The target is a winged helix-turn-helix transcriptional regulator from Myxococcota. Its site is a largely helical surface, where nonpolar side chains lie among charged ones, with some strand and loop alongside.

Target sequence: MSDAKRQRAAADIAALLDTPLLRALAEPARLEVLKVLLVHGRGDVASIAEHLPQDRSVVSRHLQTLEDAGVVRSTREGRHRLYEIEGDFLVERFDFLAARMRQLSSICCPPVTDTKKKRA

Starting design, a minibinder of 93 residues: MSRYERIKKIMRKMLKDPEVREALKKARKEPKFDSVGDMLAFVLELLPNSGFSKYAPQFDLGELLFVAFMFALMFQGGLDPDEMEEILERNDN

The two are predicted to dock like this:
Amino acid sequence: MSDAKRQRAAADIAALLDTPLLRALAEPARLEVLKVLLVHGRGDVASIAEHLPQDRSVVSRHLQTLEDAGVVRSTREGRHRLYEIEGDFLVERFDFLAARMRQLSSICCPPVTDTKKKRA
Amino acid sequence: MSRYERIKKIMRKMLKDPEVREALKKARKEPKFDSVGDMLAFVLELLPNSGFSKYAPQFDLGELLFVAFMFALMFQGGLDPDEMEEILERNDN
């Protein structure tokens, strides 16, 4: 593969991987919110914010971004909205990323005749 | 058992494996991801490592990426492997 083709493949890779899931997960402050949910379990904005240096309004915005990306889900219980990691949906979001990576394999690394690709 | 529950069960087994612990340390030292490229680099460094590759046949690709992300998140959070294992057991809601 020529250098020009390799450079084009690299650009295609970057574009395919630029997804809402990865963007939502790249922000350190949002990852701290996610860590609180992982460590302490489901909670509302107030209980999550108790573990963090940010205001409730900032934490609420991070939770909304995580929910929009499918990383967490919320349920209304009376006047409270409880957030939790949505494991099965999150795995499905990674399925989408895997499909993008399979596209990259066909773009970056054209098929070759080797034994590992011919075995079932 | 749900797909997520099966994955967590395998991850708890992995956390008892010293090779997995070494693979995670070697793959990435920075605790944060600033870009898609950082996330990709972390995953690509895990896939060929013997500690991770030993368990890779138990996952399809999407699951493998998810597992790598979960380990990255927990290490970024400063959790030790015993804490990670307990969290994966406890958060079965």

All structures and changes in binding described here are computed, not measured. Each trial makes replacements in the binder and compares the result with the reference, the best design so far, which is initially the starting design.

Trial 1. What happens with p.Glu63Gly and p.Met70Ile, both in helix 5?

Prediction: A large loss, so the reference stays. Glu63 only grazes target Val91 and Asp95, while Met70 rests against target Leu38. The variant has no reliable modelled placement, so its contacts are unknown. Glycine tends to loosen helices and isoleucine branches close to the backbone, so either could contribute.

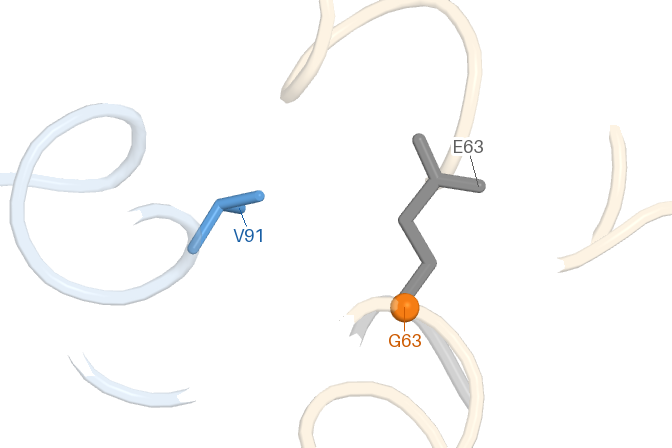
The site of p.Glu63Gly near target Val91, with the old residue in gray, the new in orange and target residues in blue. In every panel, a dashed line is a polar contact in that particular model; the discussion ignores those that don't recur across predictions.

Trial 2. How do p.Leu65Ile and p.Leu73Val fare in the same helix?

Prediction: Binding is greatly reduced, and neither is kept. Leu65 nestles among target Phe94, Leu97, Ala98 and Met101, and Leu73 meets target Leu34 and Leu38. No dependable complex emerges for the variant. Both new residues are still nonpolar but branch earlier, which suggests that shape matters as well as hydrophobicity.

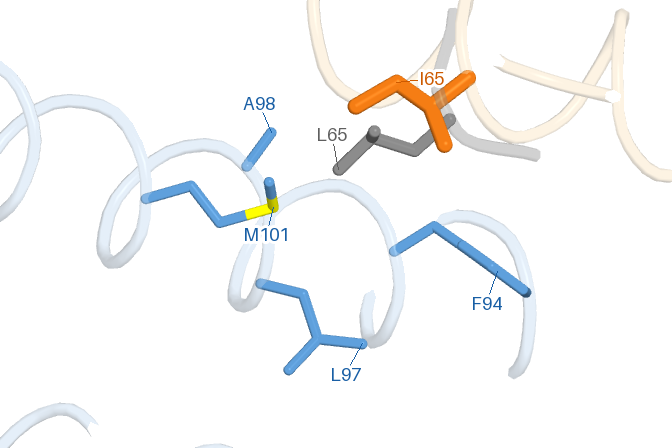
p.Leu65Ile with target Phe94, Leu97, Ala98 and Met101.

Trial 3. What follows from p.Met74Leu and p.Gly77Ala, further along helix 5?

Prediction: The pair is favored by the calculation and enters the reference. Leu74 lies against target Leu38, as methionine does. Gly77 brushes target Lys35, and alanine adds a light touch on target Val39. With contacts so similar, the benefit may come from alanine steadying the helix or from leucine's lower flexibility.

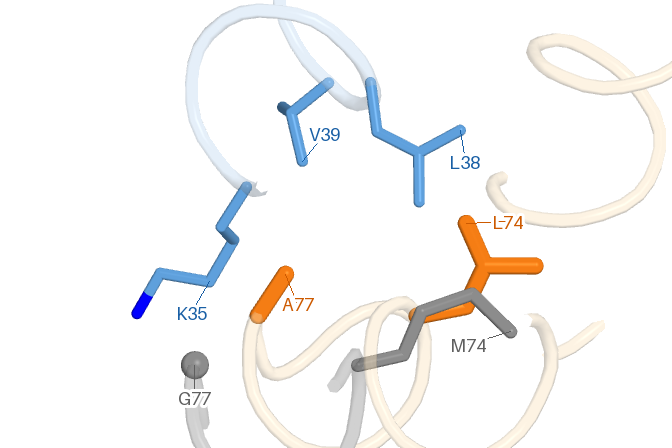
p.Met74Leu and p.Gly77Ala with target Lys35, Leu38 and Val39.

Trial 4. What do p.Tyr4Phe in helix 1 and p.Asn91Tyr in the terminal loop do?

Prediction: Binding is reduced, and the reference stands. Phe4 retains tyrosine's packing on target Gly87 and Asp88 and the backbone hydrogen bond to the latter. Unlike asparagine, Tyr91 engages the target, contacting Leu38 and hydrogen-bonding to the backbone of Leu37 and Leu38. However, binder Phe69 leaves target Leu31, and binder Arg90 loses its bond to the target Leu38 backbone. These losses may outweigh the additions.

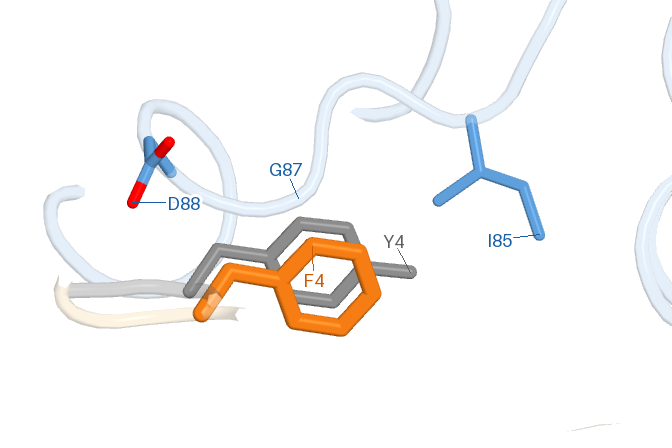
p.Tyr4Phe with target Ile85, Gly87 and Asp88.

Trial 5. What if p.Asn91Tyr comes with p.Asp60Thr and p.Leu61Glu, at the entry to helix 5?

Prediction: A gain, and all three are carried forward. Asp60 puts a negative charge near target Asp95, whereas neutral Thr60 hydrogen-bonds to it. Leu61 leans on target Ala98 and Arg102, while Glu61 forms a salt bridge with that arginine. Position 91 has no lasting contact before or after. Better charge matching is a plausible explanation, although no replacement is tested alone.

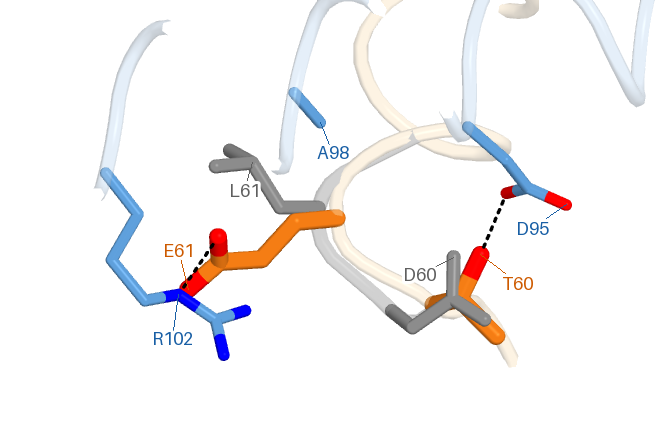
p.Leu61Glu and p.Asp60Thr with target Asp95, Ala98 and Arg102.

Trial 6. What comes of p.Asp34Ile in a loop, p.Val36Met in helix 3 and p.Gly62Trp in helix 5?

Prediction: The set is strongly disfavored by the calculation and is dropped. In the reference, Asp34 skims target Pro28, Val36 sits against target Leu25 and Leu31, and Gly62 lies just beside target Phe94, Asp95 and Ala98. The variant cannot be placed with confidence. Tryptophan may need more room than glycine leaves, though the other replacements could share the blame.

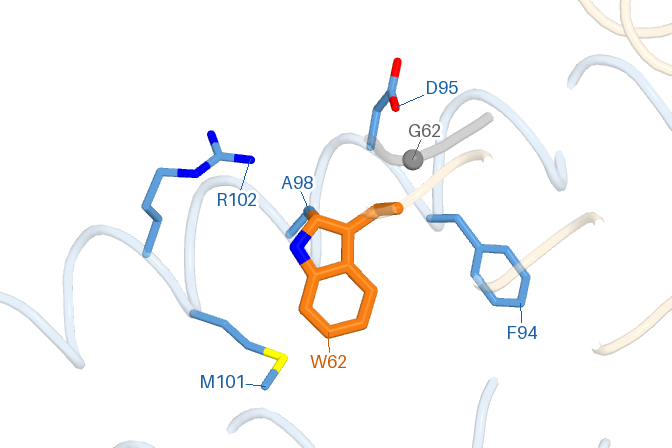
p.Gly62Trp with target Phe94, Asp95, Ala98, Met101 and Arg102.

Trial 7. How does the binder respond to p.Arg3Leu and p.Ile7Phe in helix 1, with p.Glu63Pro?

Prediction: Binding is sharply reduced, leaving the reference as it is. Arg3 pairs with target Asp95, makes a backbone hydrogen bond to target Asp88 and joins Ile7 against target Val91. The variant's position on the target is uncertain. Leucine cannot form the salt bridge, phenylalanine adds bulk, and proline may distort helix 5 at the otherwise peripheral position 63.

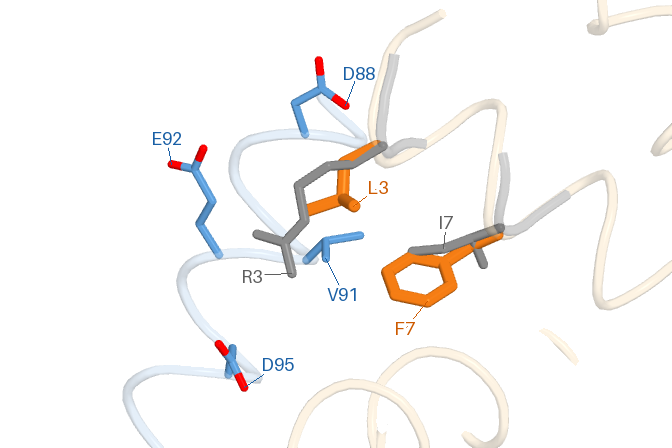
p.Arg3Leu and p.Ile7Phe with target Asp88, Val91, Glu92 and Asp95.

Trial 8. What is the effect of p.Glu61Tyr and p.Gln76Asp, toward opposite ends of helix 5?

Prediction: Binding is essentially unchanged, and neither is adopted. Tyr61 trades the salt bridge with target Arg102 for packing on target Ala98. Gln76 hardly reaches target Lys35; Asp76 pairs with it but also approaches the like charge of target Glu32. Binder Leu65 loses contact with target Leu97. The gains and losses may simply cancel.

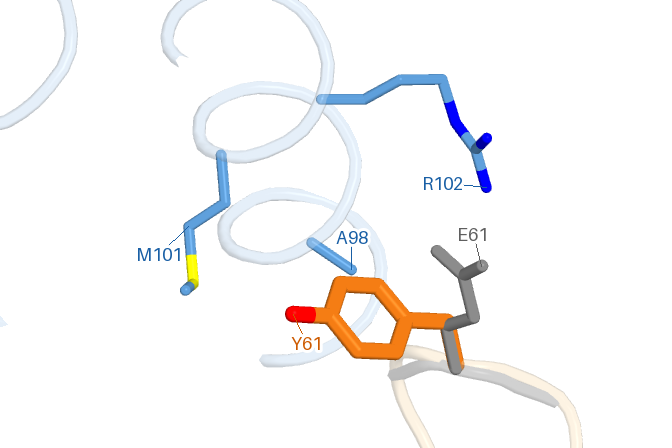
p.Glu61Tyr with target Ala98, Met101 and Arg102.

Trial 9. Where do p.Val36Phe, p.Ala77Ile and the terminal-loop replacement p.Asp92Leu lead?

Prediction: No clear gain or loss, so the reference holds. Phe36 gives up valine's contacts with target Leu25 and Leu31, and Leu92 lacks aspartate's hydrogen bond to the target Arg42 backbone. Ile77 extends alanine's packing from target Lys35 to Val39. Elsewhere, binder Arg3 slips off target Val91, while binder Ser2 bonds to target Asp88 and binder Tyr91 to the target Gly41 backbone. These peripheral contacts appear exchangeable.

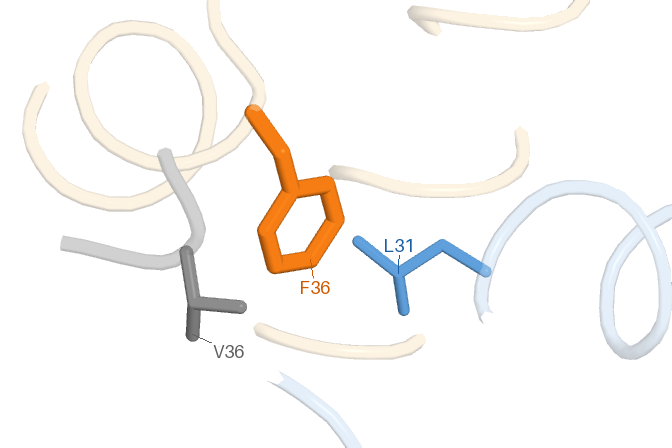
p.Val36Phe near target Leu31, with the old binder overlaid on the new pose.

Trial 10. What results from p.Phe69Ile, midway along helix 5, and p.Asp92Gly?

Prediction: A loss, and the pair is set aside. Phe69 spans target Leu25, Leu31, Leu34 and Phe94, but isoleucine reaches only Phe94. Gly92 drops the bond to the target Arg42 backbone. Binder Leu65 also leaves target Leu97 and Ala98, and binder Arg90 releases the target Val39 backbone. Since trial 9 tolerates losing Asp92, the missing ring is the likelier cause.

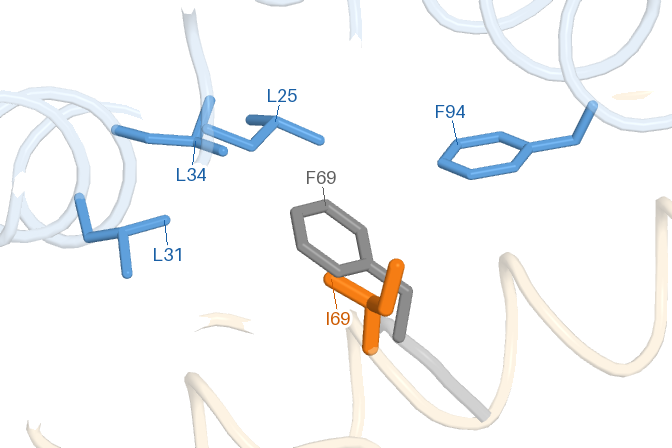
p.Phe69Ile with target Leu25, Leu31, Leu34 and Phe94.

Trial 11. What about p.Tyr4Trp, p.Phe66Tyr and p.Ala77Asn?

Prediction: A large loss, with no change of reference. Tyr4 lies over target Gly87 and Asp88, Ala77 against target Lys35, and Phe66, in helix 5, against target Leu90, Val91 and Phe94. No trustworthy arrangement is found for the variant. A hydroxyl at position 66 could be costly in such nonpolar surroundings, but tryptophan's size or asparagine's weak helix preference could also matter.

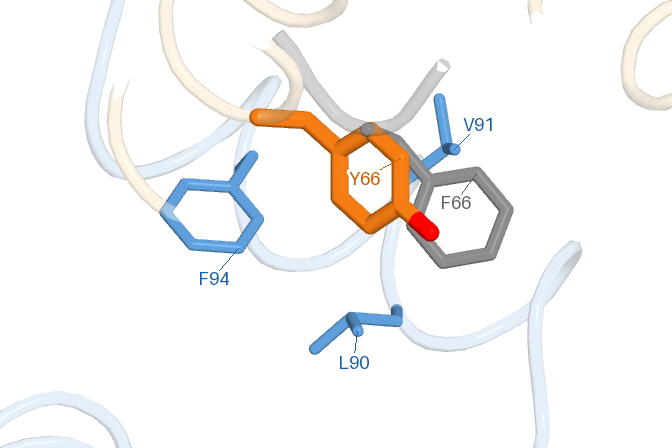
p.Phe66Tyr with target Leu90, Val91 and Phe94.

Trial 12. What do p.Met70Leu and p.Asn93Gln, at the binder's last residue, bring?

Prediction: Binding is about the same, and the reference is retained. Leu70 preserves methionine's contact with target Leu38. Gln93 does not keep asparagine's hydrogen bond to target Glu84. Leucine seems an adequate substitute here, and a bond from the chain's end may be worth little.

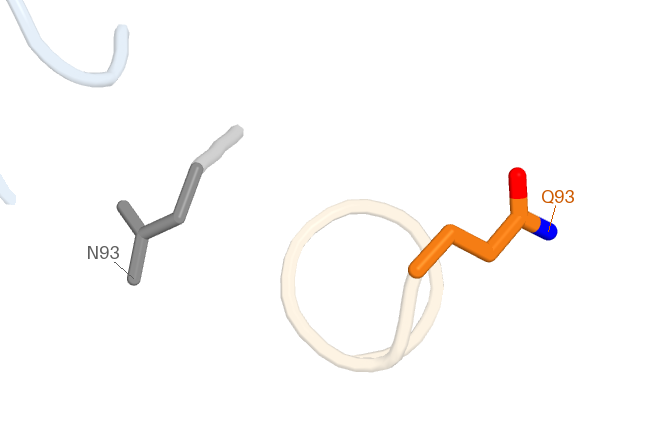
p.Asn93Gln, with the old binder overlaid on the new pose and no target residue near enough to draw.

Trial 13. What happens with p.Arg12Ala and p.Leu15Ala in helix 1?

Prediction: Binding is improved, and this design becomes the reference. Neither position touches the target consistently, before or after, so contacts do not explain the result. Alanine suits helices and might help the binder hold its shape.

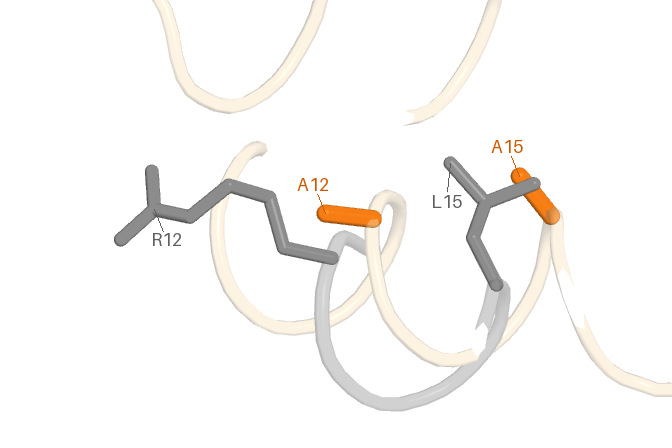
p.Arg12Ala and p.Leu15Ala, with no target residue close enough to show.

Trial 14. How do p.Arg3Lys, p.Thr60Ser and the terminal-loop replacement p.Arg90Gln fare?

Prediction: They are disfavored by the calculation and are not kept. Lys3 keeps the backbone bond to target Asp88 but loses arginine's packing on target Val91 and salt bridge with target Asp95. Ser60 hydrogen-bonds to that aspartate, which Thr60 by now only grazes. Gln90 forfeits arginine's bonds to the backbone of target Leu38 and Val39 and its contact with target His40. Arginine's reach and broad hydrogen-bonding tip probably matter at one or both positions.

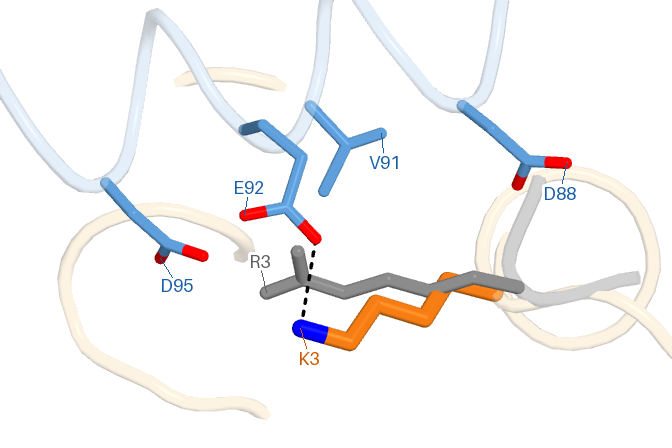
p.Arg3Lys with target Asp88, Val91, Glu92 and Asp95.

Trial 15. What follows from p.Val36Tyr and p.Gly62Val?

Prediction: Binding is greatly reduced, and the reference stays. Val36 now rests on target Leu22 and Ala26, and Gly62 remains close to target Phe94, Asp95 and Ala98. The variant has no convincing placement. Trial 9 tolerates a ring at position 36, while both trials that enlarge position 62 bring large predicted losses. Crowding at 62 is therefore the stronger suspect, though it is never changed alone.

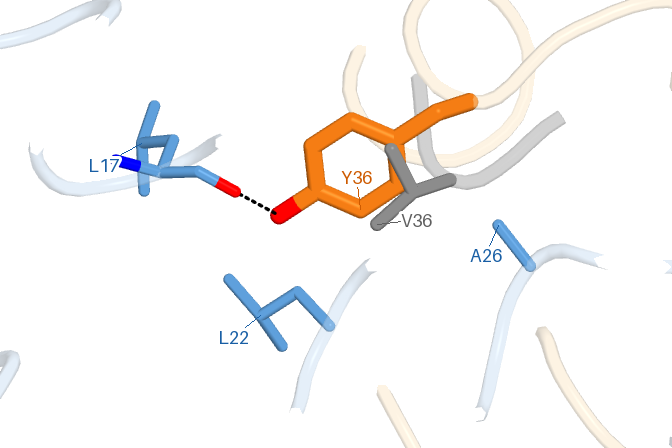
p.Val36Tyr with target Leu17, Leu22 and Ala26.

Trial 16. What is the effect of the neighboring replacements p.Leu73Tyr and p.Leu74Tyr?

Prediction: The pair is strongly disfavored by the calculation and is discarded. Leu73 contacts target Leu34, Lys35 and Leu38. Tyr73 exchanges target Lys35 for Leu31, also hydrogen-bonding to the latter's backbone, while position 74 stays on target Leu38. Binder Phe69, however, loses target Leu25 and Leu34. The added bulk may displace that central ring.

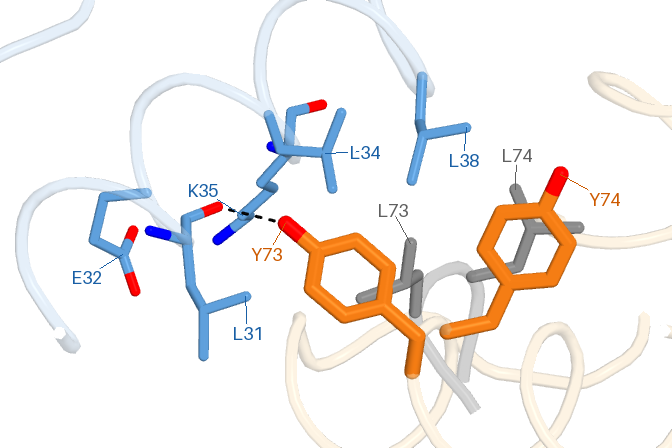
p.Leu73Tyr and p.Leu74Tyr with target Leu31, Glu32, Leu34, Lys35 and Leu38.

Trial 17. What comes of p.Tyr4Phe together with p.Lys8Met in helix 1?

Prediction: Binding is effectively unchanged, so neither is carried forward. Phe4 keeps tyrosine's interactions with target Gly87 and Asp88 but not Ile85. Met8 just reaches target Leu38, where lysine has no stable contact, and binder Tyr91 gains bonds to the backbone of target Leu37 and Leu38. Tyrosine's hydroxyl at position 4 seems dispensable in this setting.

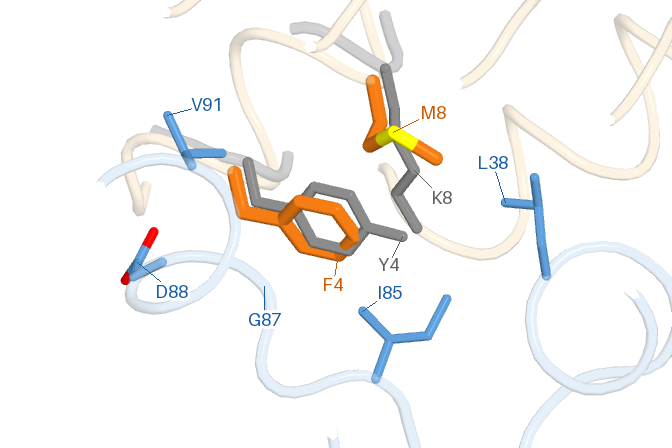
p.Tyr4Phe and p.Lys8Met with target Leu38, Ile85, Gly87, Asp88 and Val91.

The best design overall comes from trial 13 and carries p.Arg12Ala, p.Leu15Ala, p.Asp60Thr, p.Leu61Glu, p.Met74Leu, p.Gly77Ala and p.Asn91Tyr. Its predicted binding is greatly improved over the start, and its interface is modelled with confidence.

Final design: MSRYERIKKIMAKMAKDPEVREALKKARKEPKFDSVGDMLAFVLELLPNSGFSKYAPQFTEGELLFVAFMFALLFQAGLDPDEMEEILERYDN

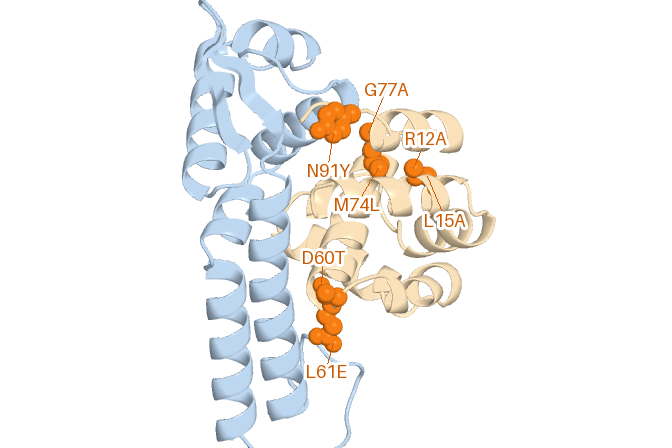
The final complex, with the target in pale blue, the binder in pale orange and side chains that differ from the start as orange spheres.

For this target, the predictions favor a well-fitted nonpolar face on binder helix 5. Leu65 and Phe66 cover the target surface from Leu90 to Met101, Phe69 bridges target Leu25, Leu31, Leu34 and Phe94, and Leu73, Leu74 and methionine or leucine at 70 gather around target Leu38. Binder Tyr4, Ile7, Val36 and Ile87 extend the packing.

At the edges, they favor binder Arg3 facing target Asp95, a neutral residue at 60, Glu61 near target Arg102 (with tyrosine a possible alternative), and Arg90 reaching the backbone of target Leu38 and Val39. Alanines at binder positions 12, 15 and 77 also accompany predicted gains.

Because every trial combines replacements, the cautions are inferences. The predictions argue against enlarging binder Gly62, placing glycine or proline at 63, putting isoleucine or valine at 65, 69, 70 or 73, and introducing tyrosine at 66, 73 or 74. They give little reason to add peripheral contacts at the expense of the central packing.